The target is a phage protein from Chloroflexota, possibly a single domain of it: MSVQENVLRAAEDGIKTLLNQAFAEKFTFDPITVEATIDHYGEDNLNIVVVYDGDCNQLDPEKLNRVSTELASILAVFGFHNMPTESYIDKKEYPEWVALMSQAPWEQED

The starting binder is a nanobody, numbered sequentially along its chain: QVQLQESGGGLVQPGGSLRLSCAASGTISDIVLMGWYRQAPGKERELVASIFPSGNTFYAESVEGRFTISRDNVKNTLYLQMNSLKPEDTAMYYCRDEVGGSWGQGTQVTVSS

The two are predicted to dock like this:
């Protein structure tokens, strides 16, 4: 299944390049993880988690919004038309975030 | 907006080769995704190949193994090497900045026996 693989590759390459261009190396963005998901409508989607290191006060929301819009344009080239979910995690908080997600309760909803 | 200009098209016999070039007015390394498209008479414009700055590429199935996309950041140019050309490859070829949305003017490739 090459379409899904190309979409995952495009999302990872695309968001990394877009973030680096938008923030001119004032930040590092590592790791970046991209996972296929199913949204609450049952549609295929992507969950993208970006760990950043840098001054959070300089993580301009307007630039992040542009990154998301431009990523959507890239993904459309490969036939993906939904907006990915994007989470930006401060590197200092990432170990705590990982611990929480490994213990996070969730319930089957059906 | 980046300005794009294609060149290198022409008339070639089946089995021949051509190299298309796309010169950019801006810094090509700043373009996140570039691609080559083609449009044959009476058909929709279709993606042929794409390339990221990392060097990762994508090819349409119809051209894989015969066409190679590349970019040269020093010359600020995107290339499409087309080998083993077939009459079905006859089309107007365009380069595109996928994020910025800019298109080139196109260069004609005609493969005829």
């Amino acid at each position: 299944m090459s379409v899904q693989e190309n979409v995952l590759r495009a999302a990872e390459d695309g968001i990394k390049t877009l973030l680096n261009q938008a923030f001119a190396e004032k930040f590092t963005f590592d790791p970046i993880t991209v996972e296929a998901t199913i949204d609450h409508y049952g549609e295929d989607n992507l969950n993208i988690v970006v760990v950043y290191d840098g001054d959070c006060n300089q993580l301009d929301p307007e630039k992040l919004n542009r990154v998301s819009t431009e990523l959507a344009s890239i993904l459309a080239v490969f036939g993906f038309h939904n907006m990915p979910t994007e989470s930006y995690i401060d590197k200092k908080e990432y170990p705590e975030w990982v611990a929480l997600m490994s213990q996070a309760p969730w319930e089957q909803e059906d | 907006q980046v300005q794009l200009q294609e060149s290198g098209g022409g008339l070639v016999q089946p089995g021949g080769s051509l190299r298309l070039s796309c010169a950019a007015s801006g810094t090509i390394s700043d373009i996140v995704l570039m691609g080559w498209y083609r449009q044959a008479p009476g058909k929709e414009r279709e993606l042929v190949a794409s390339i990221f700055p990392s060097g990762n590429t994508f090819y349409a199935e119809s051209v894989e193994g015969r066409f190679t996309i590349s970019r040269d950041n020093v010359k600020n140019t995107l290339y499409l090497q087309m080998n083993s050309l077939k009459p079905e490859d006859t089309a107007m070829y365009y380069c595109r900045d996928e994020v910025g949305g800019s298109w080139g003017q196109g260069t004609q490739v005609t493969v005829s026996s």

Every structure and outcome here is a computed prediction, untested by experiment.

Q: Binder F52 packs against target A10, D13 and I74, and binder T57 makes a backbone hydrogen bond to target R9. What does F52->M + T57->F do?

A: The modelled interface deteriorates, so the starting design remains the incumbent. M52 additionally reaches target F78, but the R9 bond disappears, as does packing elsewhere on target L18 and N6. These losses may outweigh the gain.

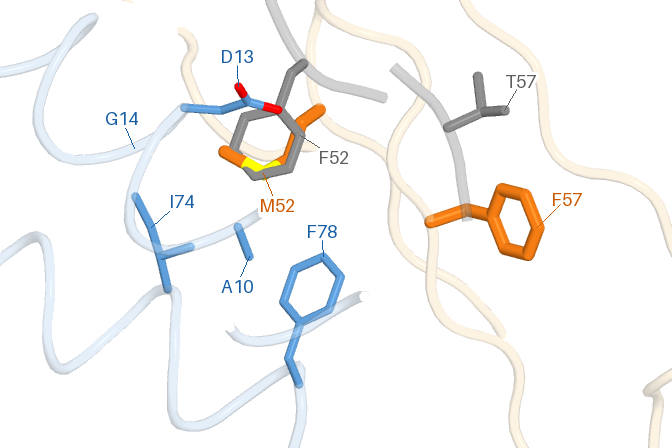
F52->M + T57->F, with old side chains gray, new ones orange, and target A10, D13, I74 and F78 blue. Each close-up shows one of several predicted models, with close polar atoms joined by dashes; the description keeps to bonds found in a majority of the models.

Q: Binder I31 grazes target Q21, F52 lies against target A10, D13 and I74, and F58 against target N6 and F78. How does I31->L + F52->K + F58->L fare?

A: It is predicted to bind far worse, with no reliable placement on the target. Burying lysine's charge may be costly, though no replacement is isolated.

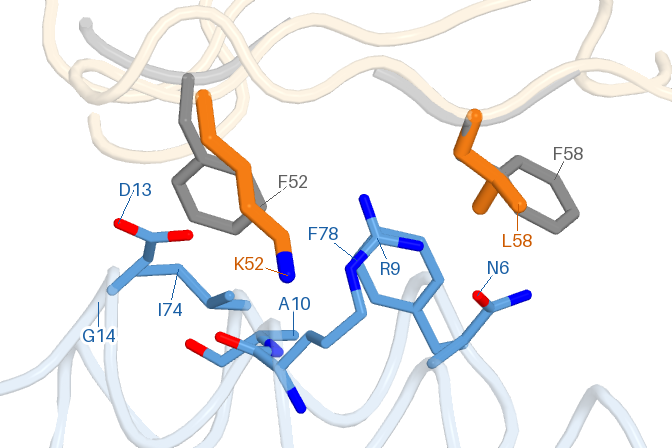
F52->K + F58->L laid onto the earlier pose, near target N6, A10, D13, I74 and F78.

Q: Binder D30 bonds through its backbone to target Q21, and V32 touches target T17, L18 and I74. What follows from D30->S + V32->P?

A: The modelled interaction gets stronger, and this candidate becomes the incumbent. S30 keeps the bond, while P32 packs only against L18. Contacts do not explain the gain; proline may stiffen CDR1 in a useful shape.

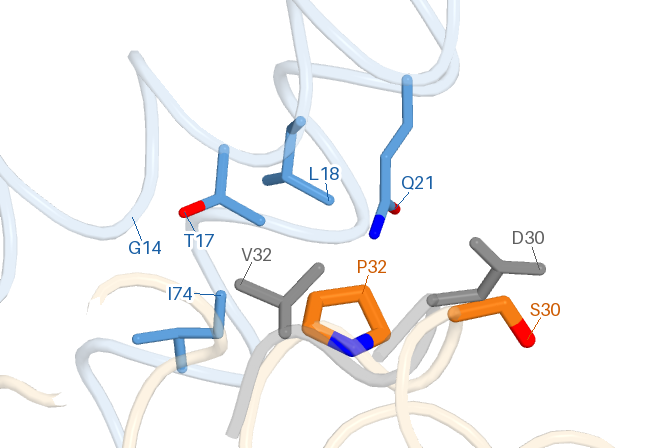
D30->S + V32->P beside target T17, L18, Q21 and I74.

Q: Binder F52 now covers target A10, D13, G14 and I74, while E98 in CDR3 meets target V77. What about F52->M + E98->D?

A: The pair is expected to enhance affinity and is carried forward. M52 touches A10 and D13, D98 retains V77, and binder S54 regains a hydrogen bond to target D13. Flexible methionine may let CDR2 settle, but it also appeared in the first candidate, so any benefit may depend on its neighbours.

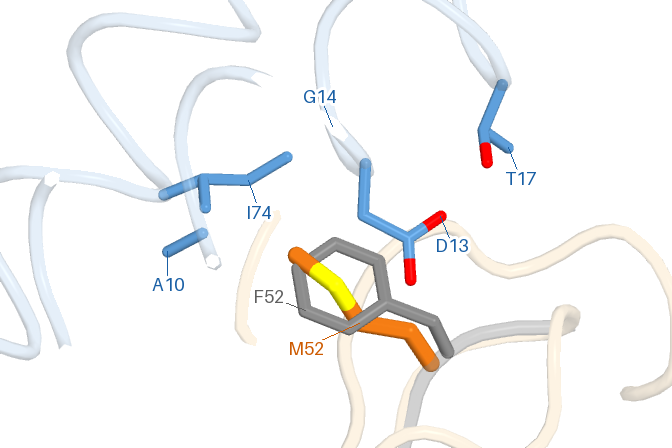
F52->M beside target A10, D13, G14 and I74.

Q: Binder T57 bonds to target R9, and F58 rests on target N6, R9, A10 and F78. What happens with T57->F + F58->V?

A: The modelled interface deteriorates sharply, and no dependable pose emerges. Changing both residues may leave this end of CDR2 poorly supported.

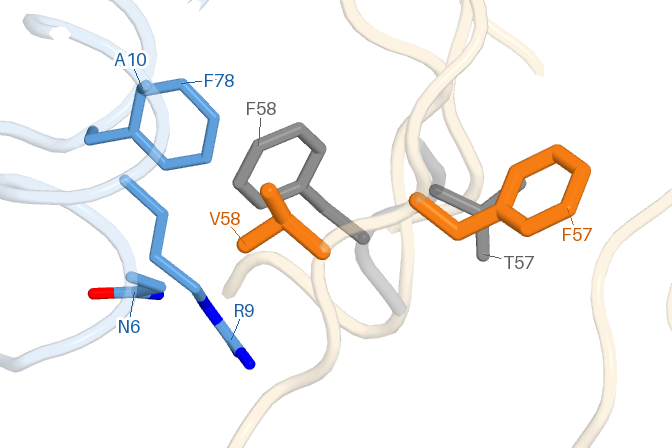
T57->F + F58->V with target N6, R9, A10 and F78.

Q: Binder F58 spans that same patch, whereas G100 in CDR3 has no steady partner. How does F58->V + G100->R compare with the incumbent?

A: The modelled interaction gets much weaker. V58 retains only target F78, R100 merely brushes target Q21, and binder T57 loses its bond to target R9. Arginine apparently offers little in return for the lost CDR2 contacts.

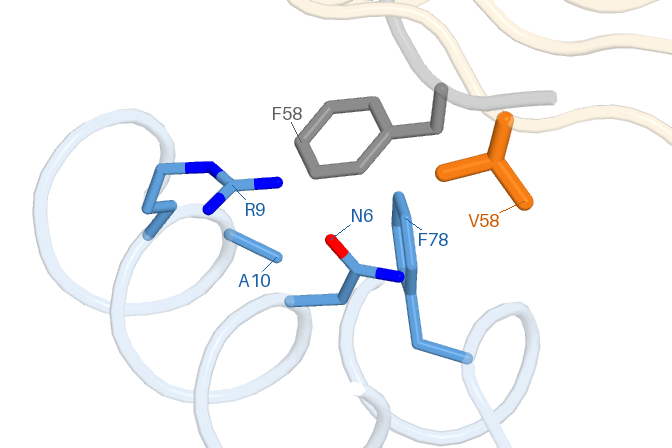
F58->V with target N6, R9, A10 and F78.

Q: The backbones of binder S30 and T57 bond to target Q21 and R9, respectively. What does S30->D + T57->P do?

A: It is expected to reduce affinity greatly. D30 keeps its bond and binder P32 gains target T17, but P57 makes no lasting contact. Proline restricts the backbone and lacks an amide hydrogen, which may distort CDR2, although the restored charge at 30 could contribute.

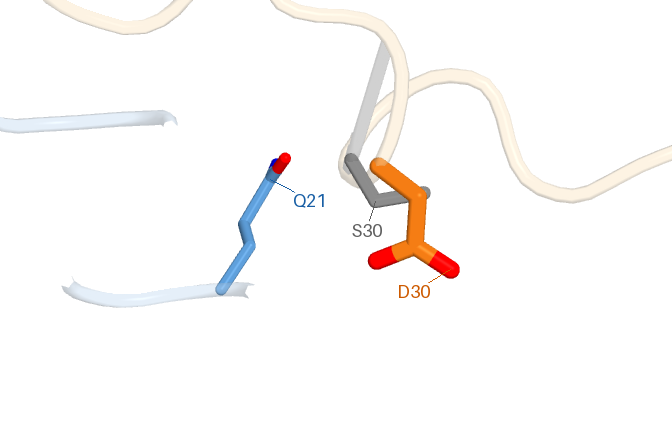
S30->D beside target Q21.

Q: Binder S50 skims target V77 and F78, and F58 contacts target N6, R9, A10 and F78. What comes of S50->G + F58->Y?

A: This candidate is predicted to bind much worse and cannot be placed with confidence. Glycine may loosen CDR2, or tyrosine's hydroxyl may not fit.

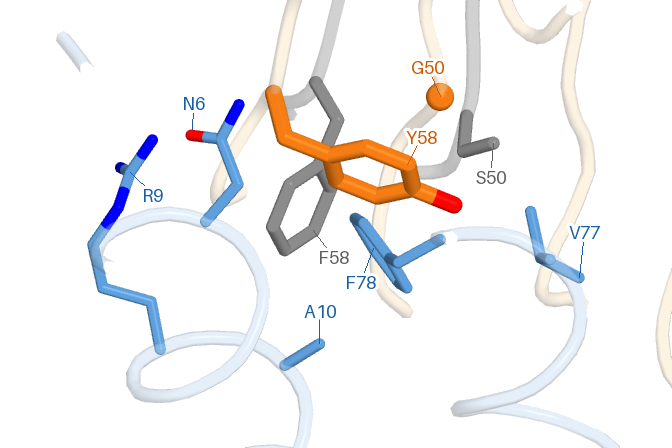
S50->G + F58->Y with target N6, R9, A10, V77 and F78.

Q: In CDR1, binder P32 touches target L18, and L33 nestles against target I74, V77 and F78. What about P32->Q + L33->I?

A: The modelled interface deteriorates severely, leaving the pose uncertain. Losing proline's rigidity could be responsible, as could isoleucine's branching close to the backbone.

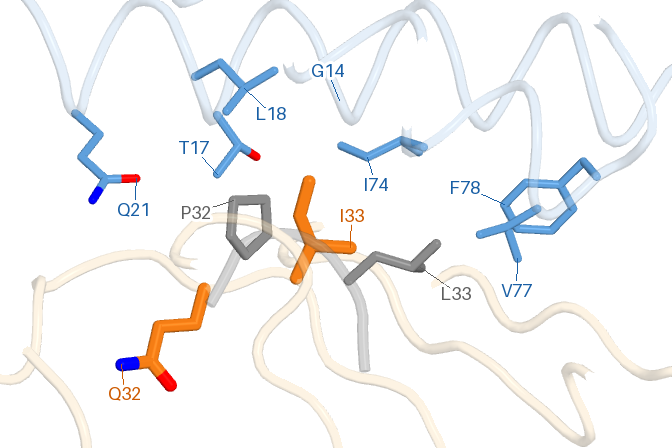
P32->Q + L33->I with target L18, I74, V77 and F78.

Q: Binder L33 occupies that hydrophobic patch, and D98 also touches target V77. How does L33->V + D98->I fare?

A: The pair is expected to reduce affinity sharply, and no trustworthy pose is found. Valine may be too short for the patch, though the CDR3 replacement could also matter.

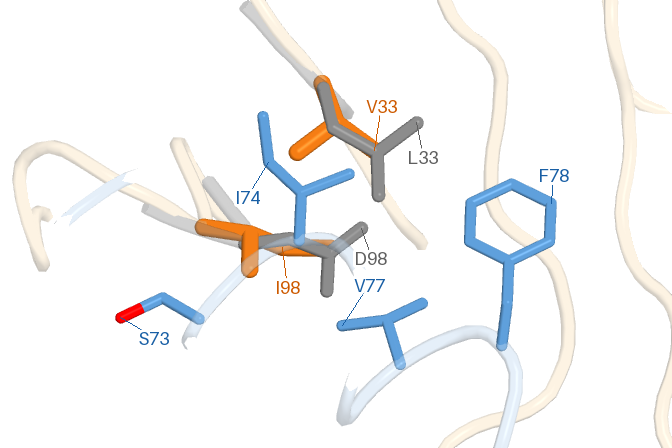
L33->V + D98->I with target S73, I74, V77 and F78.

Q: Binder P32 meets target L18, and M52 meets target A10 and D13. What follows from P32->Q + M52->S?

A: The modelled interaction gets far weaker, with no settled placement. Both replacements exchange nonpolar side chains for polar ones, plausibly sacrificing hydrophobic packing.

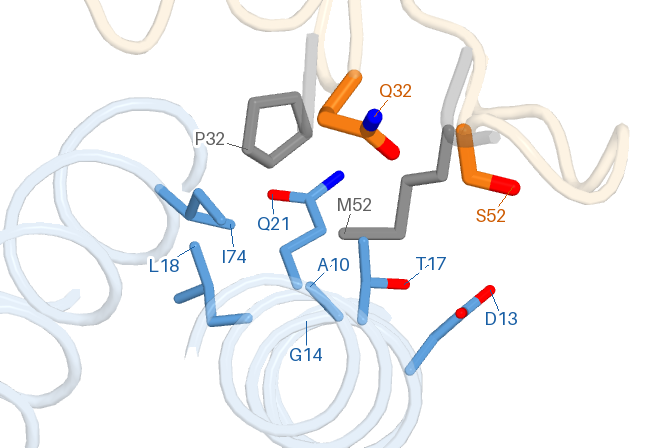
P32->Q + M52->S laid onto the earlier pose, near target A10, D13, T17 and L18.

Q: Binder P32 leans on target L18, while N56 packs against and hydrogen-bonds to target D13. What does P32->T + N56->D do?

A: It is predicted to bind far worse, and its pose is unresolved. Aspartate cannot donate asparagine's hydrogen bond and would probably repel D13; removing proline may add to the cost.

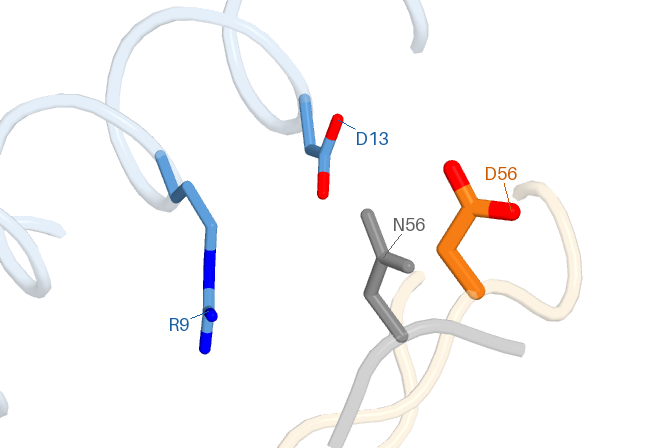
N56->D beside target R9 and D13.

Q: Binder S30 bonds to target Q21, and F58 covers target N6, R9, A10 and F78. What happens with S30->H + F58->E?

A: The modelled interface deteriorates markedly. H30 keeps the backbone bond, and E58 bonds to N6 and touches F78. Despite some new packing nearby, binder N56 and T57 lose their bonds to target D13 and R9, and binder P53 leaves target T17. A charge beside F78 may unsettle CDR2.

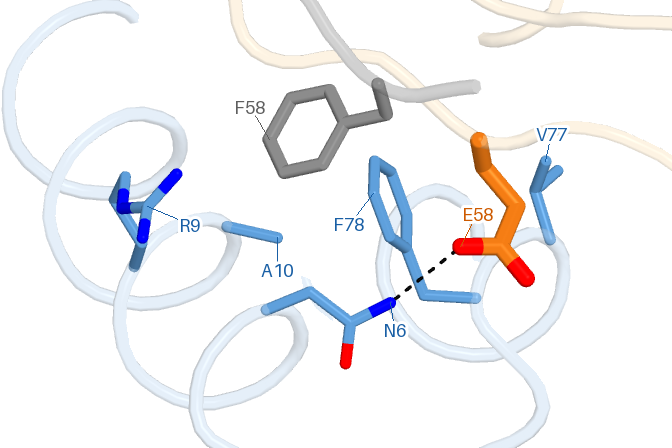
F58->E with target N6, R9, A10 and F78.

Q: Binder P53 touches target T17, F58 covers the patch around target N6 and F78, and D98 meets target V77. How does P53->D + F58->D + D98->G compare?

A: It is expected to reduce affinity substantially. D53 and D58 hydrogen-bond to T17 and N6, but position 58 loses target R9 and A10, and G98 only grazes the target. The new bonds may not repay the cost of stripping water from two carboxylates.

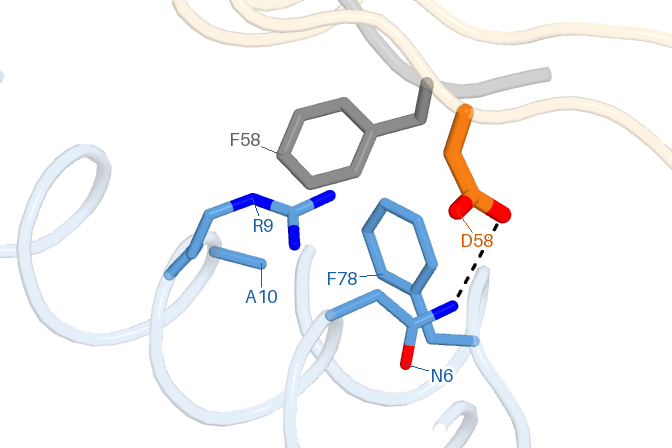
F58->D with target N6, R9, A10 and F78.

Q: Binder P53 contacts target T17, T57 bonds to target R9, and F58 rests on target N6, R9, A10 and F78. What comes of P53->I + T57->F + F58->V?

A: The modelled interface improves, making this the incumbent. I53 retains T17, V58 packs against F78, and F57 just brushes it. Binder M52 gains target I74 and F78, and binder P32 gains T17. The other two replacements fared badly by themselves on the same incumbent, so P53->I makes the difference in this combination, perhaps by freeing CDR2 to seat M52 more deeply.

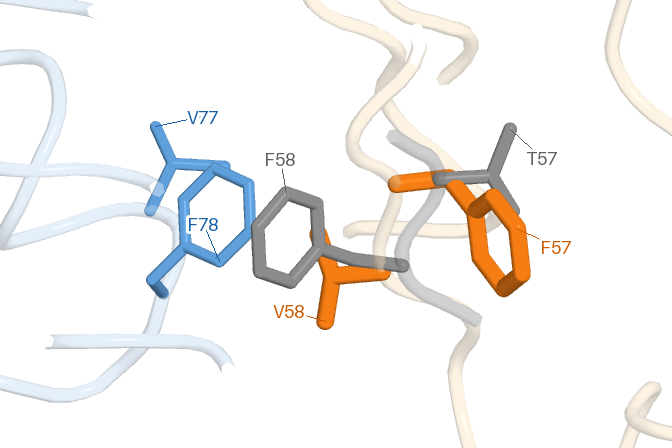
T57->F + F58->V near target V77 and F78, with the old binder laid onto the new pose.

Q: Binder N56 hydrogen-bonds to target D13 and the backbone of target R9, while F57 skims target F78. What about N56->Q + F57->Y?

A: The modelled interaction is essentially unchanged, and the incumbent stays. Q56 trades both bonds for packing against R9, which may compensate, and Y57 remains peripheral.

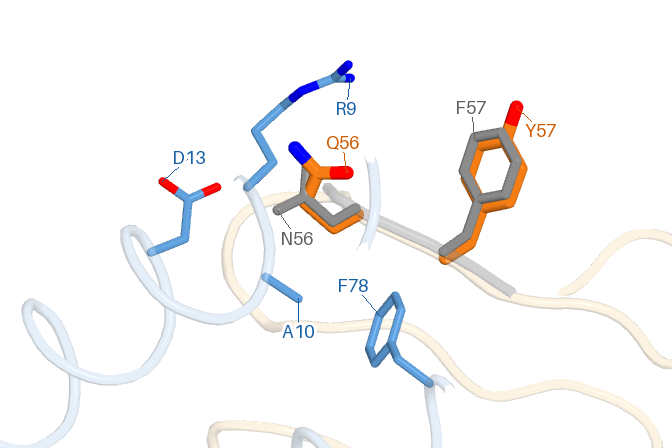
N56->Q + F57->Y with target R9, A10, D13 and F78.

Q: Starting from those same contacts of binder N56 and F57, what does N56->L + F57->I do?

A: It is predicted to bind about equally well and is not adopted. L56 lies against target R9, A10 and F78, while I57 hardly reaches F78. Nonpolar packing seems able to stand in for the hydrogen bonds.

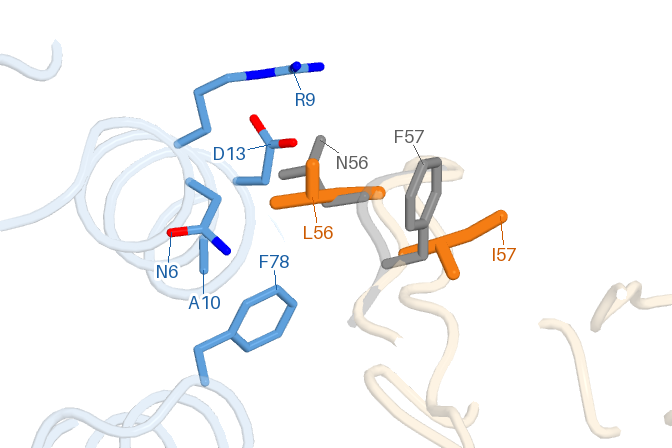
N56->L + F57->I with target R9, A10, D13 and F78.

Q: Binder S30 bonds to target Q21, and F57 lightly touches target F78. How does S30->R + F57->V fare?

A: The modelled interface holds roughly steady, leaving the incumbent in place. R30 keeps the Q21 bond, and V57 makes one to target N6. Both use the binder's backbone, which may explain why these side chains matter little.

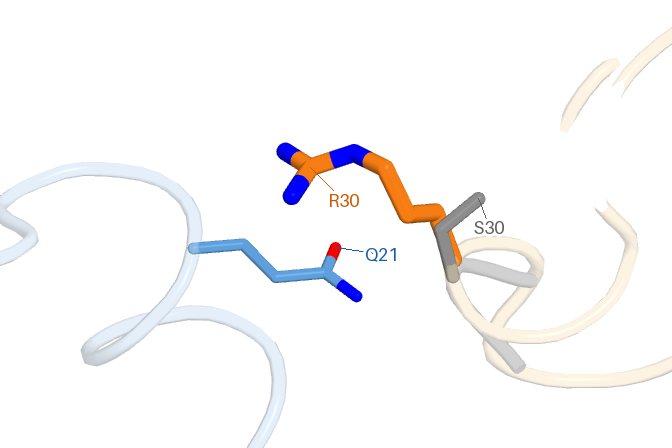
S30->R beside target Q21.

Q: Binder L33 sits against target I74, V77 and F78, and N56 bonds to target R9 and D13. What follows from L33->F + N56->G?

A: The candidate is predicted to bind much worse, without a credible pose. Phenylalanine may crowd the patch, while glycine offers no side chain for either bonding or packing.

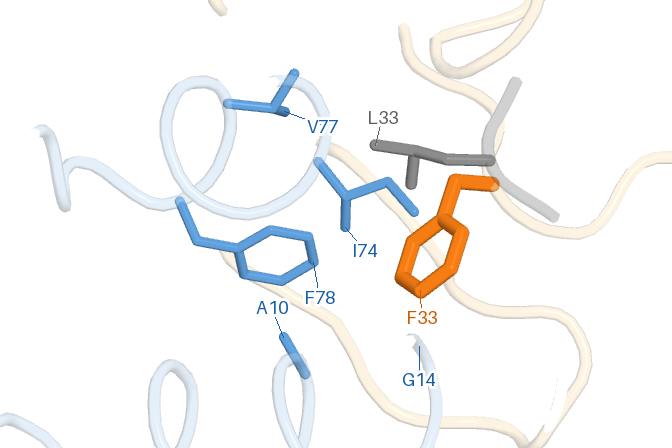
L33->F with target I74, V77 and F78.

The best design overall carries D30->S + V32->P + F52->M + P53->I + T57->F + F58->V + E98->D and is predicted to bind far better than the start, with a confidently modelled interface: QVQLQESGGGLVQPGGSLRLSCAASGTISSIPLMGWYRQAPGKERELVASIMISGNFVYAESVEGRFTISRDNVKNTLYLQMNSLKPEDTAMYYCRDDVGGSWGQGTQVTVSS

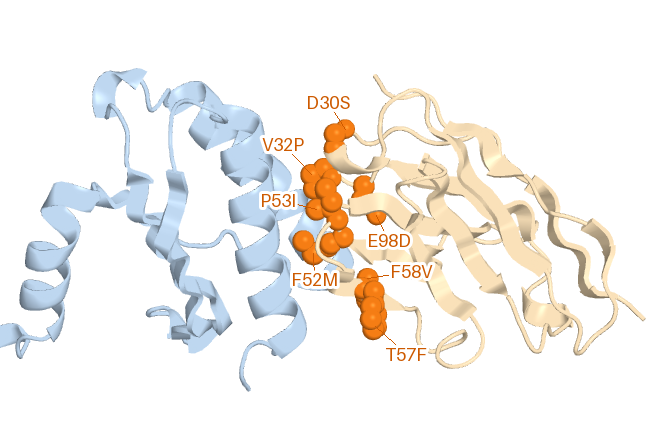
The final complex, with the target pale blue, the binder pale orange, and side chains that differ from the start as orange spheres.

The predictions favor a binder that lays nonpolar side chains against the target's helices. At the centre, binder L33 covers target I74, V77 and F78, and flexible M52 bridges target A10 and D13 to I74 and F78. Binder P32 and I53 meet target T17, with P32 also on target L18. Binder D98 and framework L47 touch target V77, and binder V99 meets target E70 and I74. Binder position 58 appears to prefer a hydrophobic group against F78: phenylalanine, or valine when accompanied by I53 and F57.

Near target D13, the predictions favor neutral hydrogen-bond donors such as binder S54 and N56, although glutamine or leucine at 56 can pack instead. Binder position 30 holds target Q21 through its backbone with varied side chains, and position 57 accepts several aromatic or branched residues once I53 is present.

The predictions argue against replacing binder L33 or P32, or introducing polar or charged residues at 52, acids at 53, 56 or 58, glycine at 56, or proline at 57. Each was tried only alongside other replacements, so these cautions remain inferences.